Biochemist: The target is a MIP18 family-like domain-containing protein from Bacteroidota.

Its sequence: MINKDNVIEILKTVFDPEIPVNIWDLGIVYNVEITENNDIIITMTMTAPNCPISEMILDDVKASLSNLEGVNDIKINLTFDPPWSPDMMSEEAKLQLGLF

The starting minibinder: SLSPEEREAIKAIILRQAMGGLNFKARQFKRGRLSLEEVLGYALKFLREADDPEITRRIIERAEEYVEENPEDEGARRILEEIKKLLAQQ

Predicted starting complex, target first:
């Protein structure tokens, strides 16, 4: 059975290639939706619009979530509205990077 | 100022994120998305910026535990061995 907590734990294993913080704690995941058909829909952004880095992250998200039992389809809505800012990081990530 | 307990909590956060980031980079290396040099550069940059022998020691110990528990992951073993070689050259 797919649940939101399991999806979030997997997202925490995917990292920004330049910022040493996982994408969940980085605050770039704006929404996680699981449909009745077991589709996983991720709405997310990037810290910078760089095509090669974006593909690495997006492919890893899809590959990592595909390992969940019962997953039907995985859709990623990449958006830059709102644009990401450092204020979106979790308190843990801010502590890690010394941003207090 | 930070208490000793707060300093330990921050070190634990740094360690967990460092191991997660290295695992992510190792996956990209196995998938052909990163070269071994890029993974090693990331690891060395992180360890040098942390500049803390205890954090370095803990990361190596956790990586060694992972390799022991996952003998089928030959890529992880190779990466760990190369990191240790580069650290010994300092």
């Amino acid at each position: 059975m797919i649940n939101k907590d399991n999806v979030i734990e997997i997202l925490k294993t995917v990292f920004d290639p330049e910022i040493p913080v996982n994408i969940w704690d980085l605050g770039i995941v704006y929404n996680v939706e699981i449909t009745e058909n077991n589709d996983i829909i991720i709405t997310m952004t990037m810290t910078a619009p760089n095509c090669p880095i974006s593909e690495m992250i997006l492919d890893d998200v899809k590959a990592s979530l595909s390992n969940l039992e019962g997953v039907n389809d995985i859709k990623i809505n990449l958006t830059f509205d709102p644009p990401w800012s450092p204020d979106m990081m979790s308190e843990e990530a801010k502590l890690q990077l010394g941003l207090f | 100022s930070l208490s000793p307990e707060e300093r330990e909590a921050i070190k634990a956060i740094i360690l967990r994120q460092a191991m997660g980031g290295l695992n992510f980079k190792a996956r990209q290396f196995k998938r052909g998305r990163l070269s071994l040099e890029e993974v090693l550069g990331y690891a060395l940059k992180f360890l040098r910026e942390a500049d803390d022998p205890e954090i370095t020691r803990r990361i190596i110990e956790r990586a060694e535990e992972y390799v022991e528990e996952n003998p089928e992951d030959e890529g992880a073993r190779r990466i760990l061995e190369e990191i240790k070689k580069l650290l010994a050259q300092q």

Structural biologist: Every structure and effect on binding here is a computed prediction, not a measurement.

Biochemist: What does alanine do in place of Ile10, in the binder's first helix?

Structural biologist: Ile10 only grazes the target's Leu95. The substitution is predicted to be beneficial, and this candidate becomes the reference, the design we build on and compare against. Ala10 packs against that leucine, perhaps because a small side chain lets it settle closer.

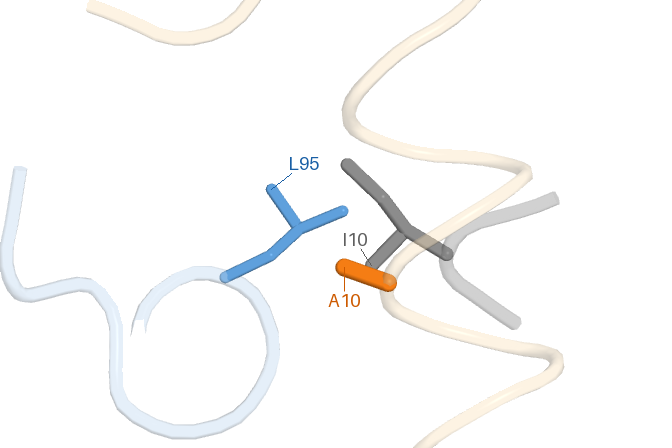
Alanine (orange) in place of Ile10 (gray), with target Leu95 (blue). Only one of the repeated predictions is pictured each time, with dashes for its possible hydrogen bonds; the text counts only contacts that most of the models share.

Biochemist: And valine in place of Gly21, further along that helix?

Structural biologist: Gly21 brushes the target's Phe15. The modelled interface deteriorates sharply, and no reliable pose emerges. Valine branches right beside the backbone, which may suit neither the helix nor the fit here.

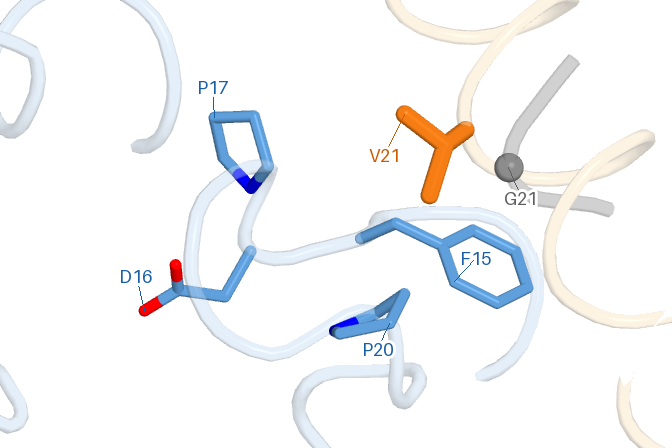
Valine in place of Gly21, with target Phe15, Pro17 and Pro20.

Biochemist: What about isoleucine in place of Leu2, phenylalanine in place of Gly20 and tryptophan in place of Arg33?

Structural biologist: Leu2, in a loop, rests on target Phe100, and Gly20, in the first helix, skims target Phe15. Arg33, another loop residue, lies against target Met56 and forms salt bridges with its neighbours Glu55 and Asp59. The combination is predicted to be deleterious. The binder adopts a different pose: Ile2 has no stable partner, Phe20 meets target Pro86, Met89 and Leu99, and Trp33 meets target Glu18, Asn50, Cys51 and Pro52, with a backbone hydrogen bond to that asparagine. The new aromatics may favor other surfaces, but no single substitution can be blamed.

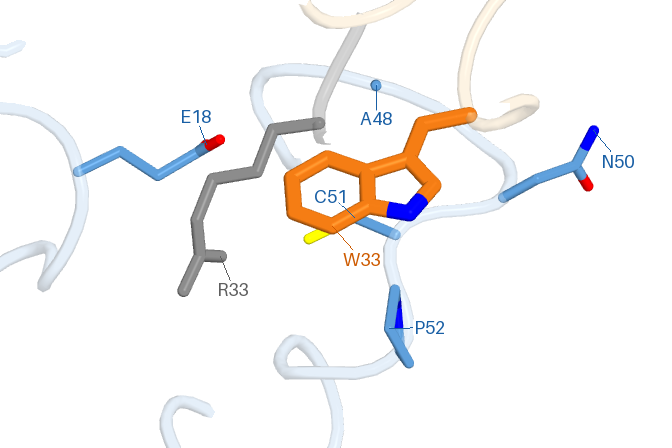
Tryptophan in place of Arg33, with target Glu18, Asn50, Cys51 and Pro52, the old binder overlaid on the new pose.

Biochemist: How does lysine fare in place of Arg27?

Structural biologist: From the first helix, Arg27 hydrogen-bonds to the backbone of target Thr13 and pairs with target Asp60. Lysine is predicted to be strongly deleterious, leaving the pose uncertain. The charge is unchanged, so arginine's branched guanidinium group is probably needed to reach both partners.

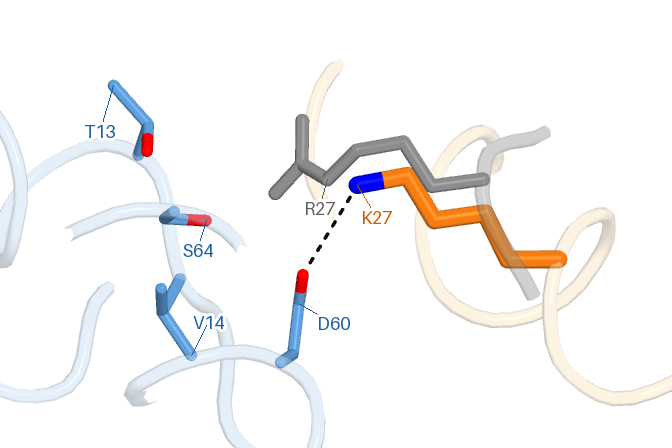
Lysine in place of Arg27, with target Thr13 and Asp60.

Biochemist: Asparagine in place of Phe24, in the same helix?

Structural biologist: Phe24 nestles among the target's Val14, Phe15, Met56 and Asp60. With asparagine, the modelled interface deteriorates. The pose shifts, Asn24 hydrogen-bonds to target Thr13 and Ser64, and binder Arg27 loses both its polar links. New polar contacts apparently cannot replace the ring's packing.

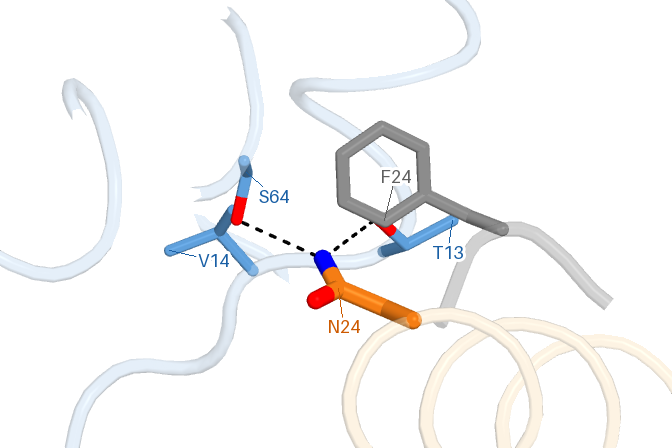
Asparagine in place of Phe24, with target Thr13 and Ser64, the old binder overlaid on the new pose.

Biochemist: And valine in place of Phe24?

Structural biologist: That takes the ring out of the same patch, and is predicted to be strongly deleterious. No dependable pose remains. Hydrophobicity alone seems insufficient, with valine probably too short to span target Phe15 and Met56.

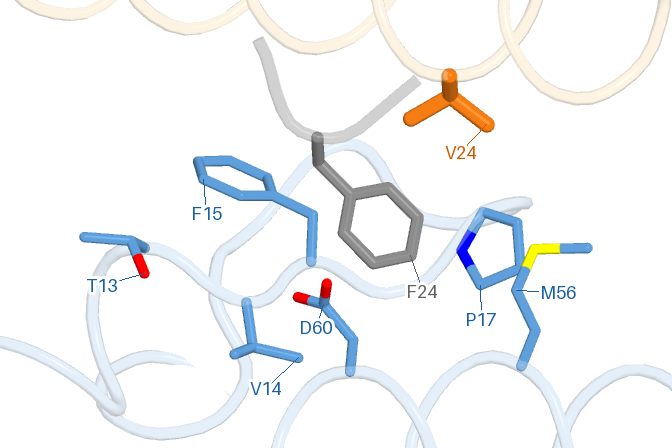
Valine in place of Phe24, overlaid on the earlier pose, with target Val14, Phe15, Met56 and Asp60.

Biochemist: What happens with methionine in place of Gln17?

Structural biologist: This first-helix glutamine touches the target's Phe15 and Gln96 and hydrogen-bonds to its Asn22 and Gln96. The modelled interface deteriorates severely, and the binder cannot be placed with confidence. Methionine has similar length but no amide, suggesting that hydrogen bonding matters here.

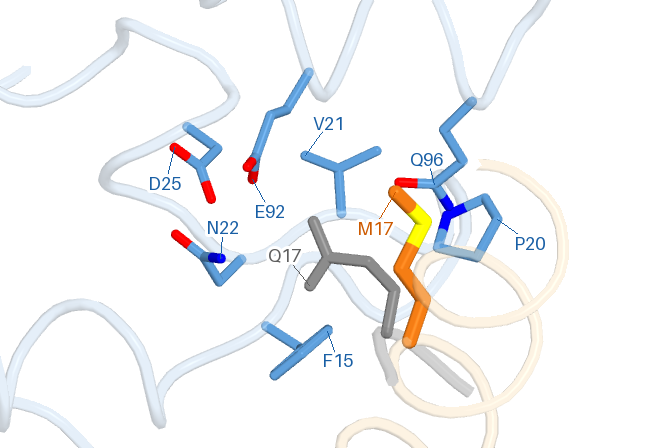
Methionine in place of Gln17, overlaid on the earlier pose, with target Phe15, Asn22 and Gln96.

Biochemist: How about arginine in place of Ala9, leucine in place of Lys25 and arginine in place of Lys45?

Structural biologist: In the first helix, Ala9 grazes target Leu95 and Lys25 grazes target Pro17; Lys45, in the second, has no lasting contact. The modelled interface improves, and all three enter the reference. Arg9 packs against target Leu95, Leu25 still only brushes target Pro17, and Arg45 skims target Pro17 and Glu18. The binder's Tyr42 and Phe46 now engage that proline, with Phe46 also reaching target Phe15. Recruiting the second helix may explain the gain, though the credit cannot be divided.

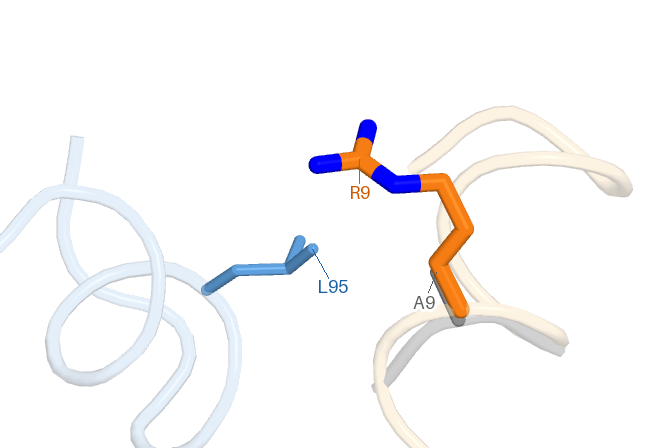
Arginine in place of Ala9, with target Leu95.

Biochemist: What about alanine in place of Ile13, asparagine in place of Gln28 and glycine in place of Phe46?

Structural biologist: On the first helix, Ile13 contacts target Glu92 and Gln96, while Gln28 touches target Met56 and hydrogen-bonds to target Asp60. Phe46 covers the target's Phe15, Pro17 and Pro20. This candidate is predicted to be strongly deleterious. Ala13 retains only the glutamate, Asn28 keeps both partners, and Gly46 holds none. Lost packing and a glycine-weakened helix are plausible causes, but neither is isolated.

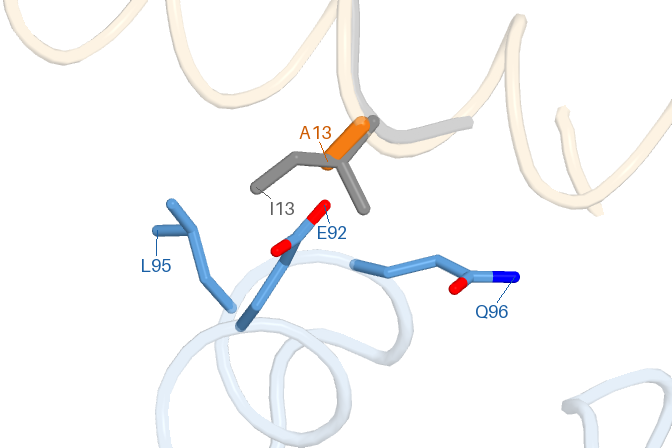
Alanine in place of Ile13, with target Glu92, Leu95 and Gln96.

Biochemist: Methionine in place of Glu49, in the second helix?

Structural biologist: Glu49 lies against target Pro20. Methionine is predicted to be beneficial and joins the reference. It keeps that contact and adds target Gln96. A flexible nonpolar chain probably suits the proline ring better than a carboxylate does.

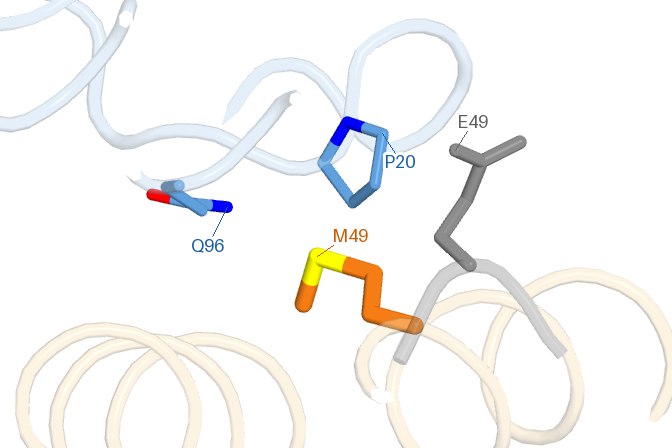
Methionine in place of Glu49, with target Pro20 and Gln96.

Biochemist: What does glutamine do in place of Arg31?

Structural biologist: Arg31, late in the first helix, forms a salt bridge with target Asp60. The predicted effect is neutral, so the reference stands. Gln31 makes no persistent contact, but binder Arg33 switches its salt bridge from target Asp59 to Asp60, possibly compensating.

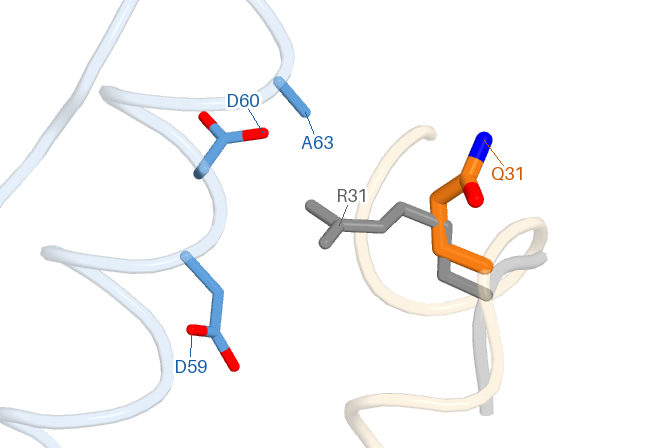
Glutamine in place of Arg31, with target Asp59 and Asp60.

Biochemist: And tyrosine in place of Phe46?

Structural biologist: Phe46 sits against the target's Phe15, Pro17 and Pro20. The modelled interface fares about the same, and phenylalanine stays. Of those three, Tyr46 packs only against Pro20, so the other contacts may be dispensable for this ring.

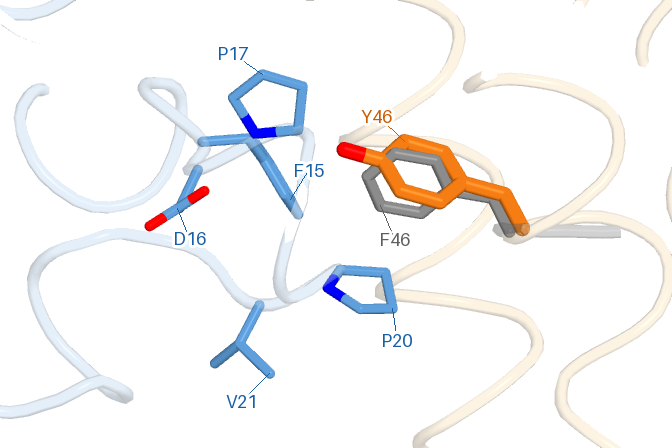
Tyrosine in place of Phe46, with target Phe15, Pro17 and Pro20.

Biochemist: How about methionine in place of Ser1, phenylalanine in place of Ala10 and tryptophan in place of Tyr42?

Structural biologist: The terminal Ser1 has no regular partner, Ala10 touches target Leu95, and Tyr42 touches target Pro17 and Glu18. The modelled interface deteriorates greatly. Met1 remains free and the other two keep their partners, but binder Leu2 and Arg9 lose target Leu95. Crowding by Phe10 would fit the earlier gain with alanine, although the other substitutions could contribute.

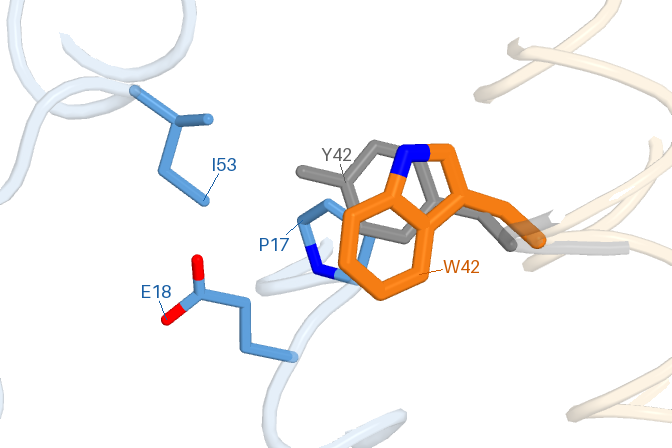
Tryptophan in place of Tyr42, with target Pro17, Glu18 and Ile53.

Biochemist: Tyrosine in place of Gln17?

Structural biologist: Gln17 still touches target Phe15 and hydrogen-bonds to target Asn22 and Gln96. Tyrosine is predicted to be deleterious. It contacts the target's Val21, Asp25, Glu92, Ala93 and Gln96, trading the old hydrogen bonds for one to that aspartate. Binder Arg9 and Ile13 both lose packing, suggesting that the ring disturbs the fit along the helix.

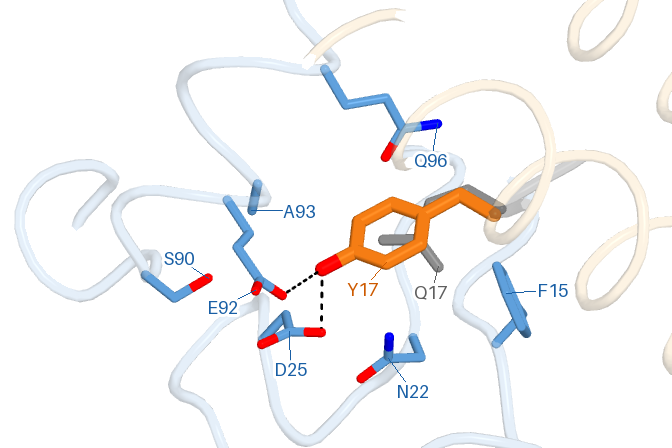
Tyrosine in place of Gln17, with target Asn22, Asp25, Glu92 and Gln96.

Biochemist: What about histidine in place of Arg9?

Structural biologist: Arg9 leans on target Leu95. With histidine, the modelled interface deteriorates. His9 touches the same leucine, so the contacts do not explain the result.

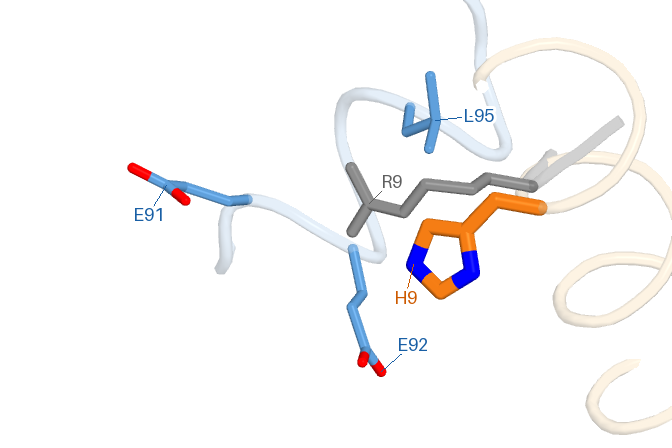
Histidine in place of Arg9, with target Glu91, Glu92 and Leu95.

Biochemist: And tyrosine in place of Gln28?

Structural biologist: Gln28 rests against target Met56 and Asp60, hydrogen-bonding to the latter. The substitution is predicted to be strongly deleterious. Tyr28 touches both but bonds to the methionine's backbone instead, and binder Phe24 loses that methionine. The ring probably disrupts this cluster, outweighing new polar links from the second helix to target Glu18.

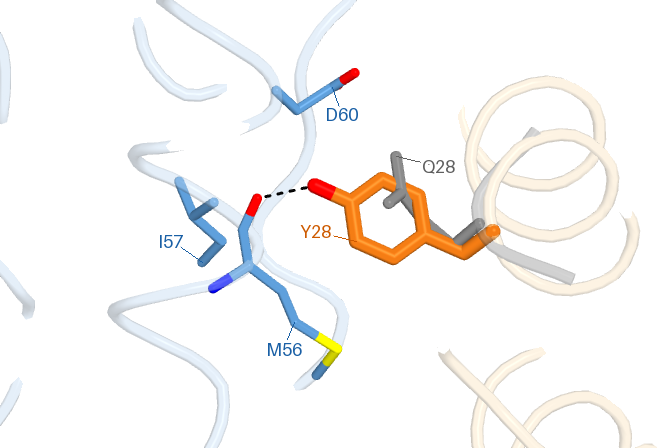
Tyrosine in place of Gln28, with target Met56 and Asp60.

Biochemist: How does phenylalanine fare in place of Gly21?

Structural biologist: Gly21 still only brushes target Phe15. The modelled interface improves, making this candidate the reference. Phe21 packs against the target's Phe15, Pro17 and Pro20, although binder Gln17 loses target Gln96 and binder Phe46 loses target Phe15. Unlike valine, phenylalanine carries its bulk away from the backbone, which may let it reach these rings comfortably. The valine candidate has an earlier background, however, so the comparison is imperfect.

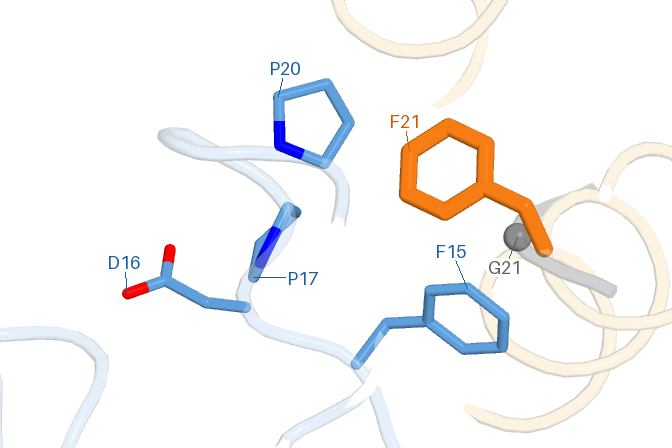
Phenylalanine in place of Gly21, with target Phe15, Pro17 and Pro20.

Biochemist: Methionine in place of Arg9?

Structural biologist: Arg9 contacts target Leu95. Methionine is predicted to be neutral, so arginine stays. Met9 keeps the contact, suggesting, alongside histidine, that a long flexible chain matters more than charge here.

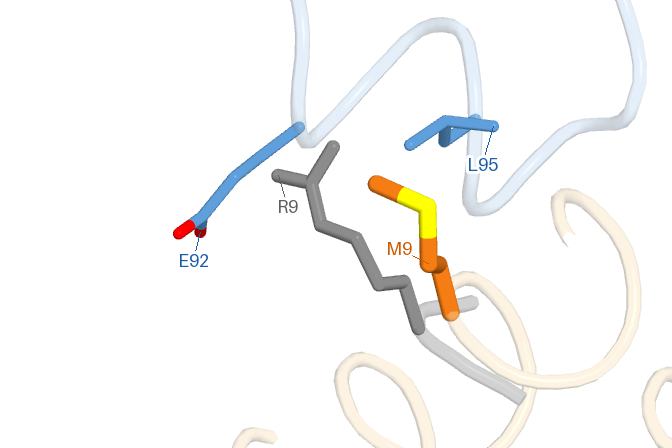
Methionine in place of Arg9, with target Glu92 and Leu95.

Biochemist: Which design is best overall?

Structural biologist: The reference carrying Arg9, Ala10, Phe21, Leu25, Arg45 and Met49. Its interface is confidently modelled and predicted to be far better than the starting one.

Its sequence: SLSPEERERAKAIILRQAMGFLNFLARQFKRGRLSLEEVLGYALRFLRMADDPEITRRIIERAEEYVEENPEDEGARRILEEIKKLLAQQ

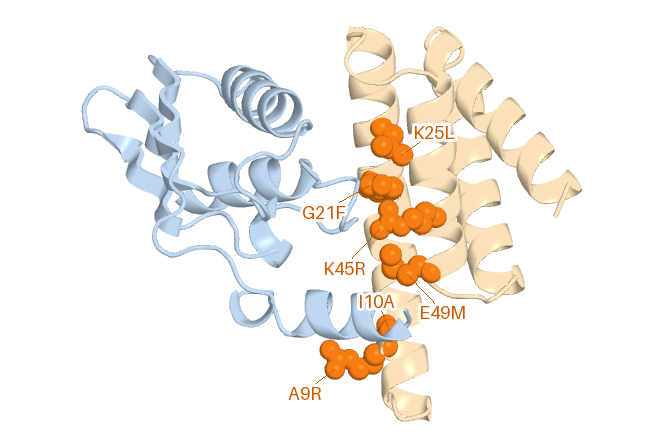
The final complex, with the target pale blue, the binder pale orange and side chains that differ from the start as orange spheres.

Biochemist: So what does this target want from a binder?

Structural biologist: The predictions favor a first helix with an aromatic centre: Phe21 against the target's Phe15, Pro17 and Pro20, and Phe24 spanning that loop and target Met56. Specific polar groups flank it. The amide of Gln17 bonds to target Asn22, Arg27 links target Thr13 and Asp60, and Gln28 bonds to the same aspartate. Nearby, binder Arg31 appears replaceable.

Against the target helix bearing Glu92, Leu95 and Gln96, they favor a long flexible side chain at binder position 9, a small one at 10, and probably a hydrophobic one at 13. The binder's second helix adds aromatics at 42 and 46 and a nonpolar Met49 around target Pro17 and Pro20.

They disfavor valine at binder position 21, small residues at 24, lysine at 27, methionine or tyrosine at 17, tyrosine at 28 and histidine at 9.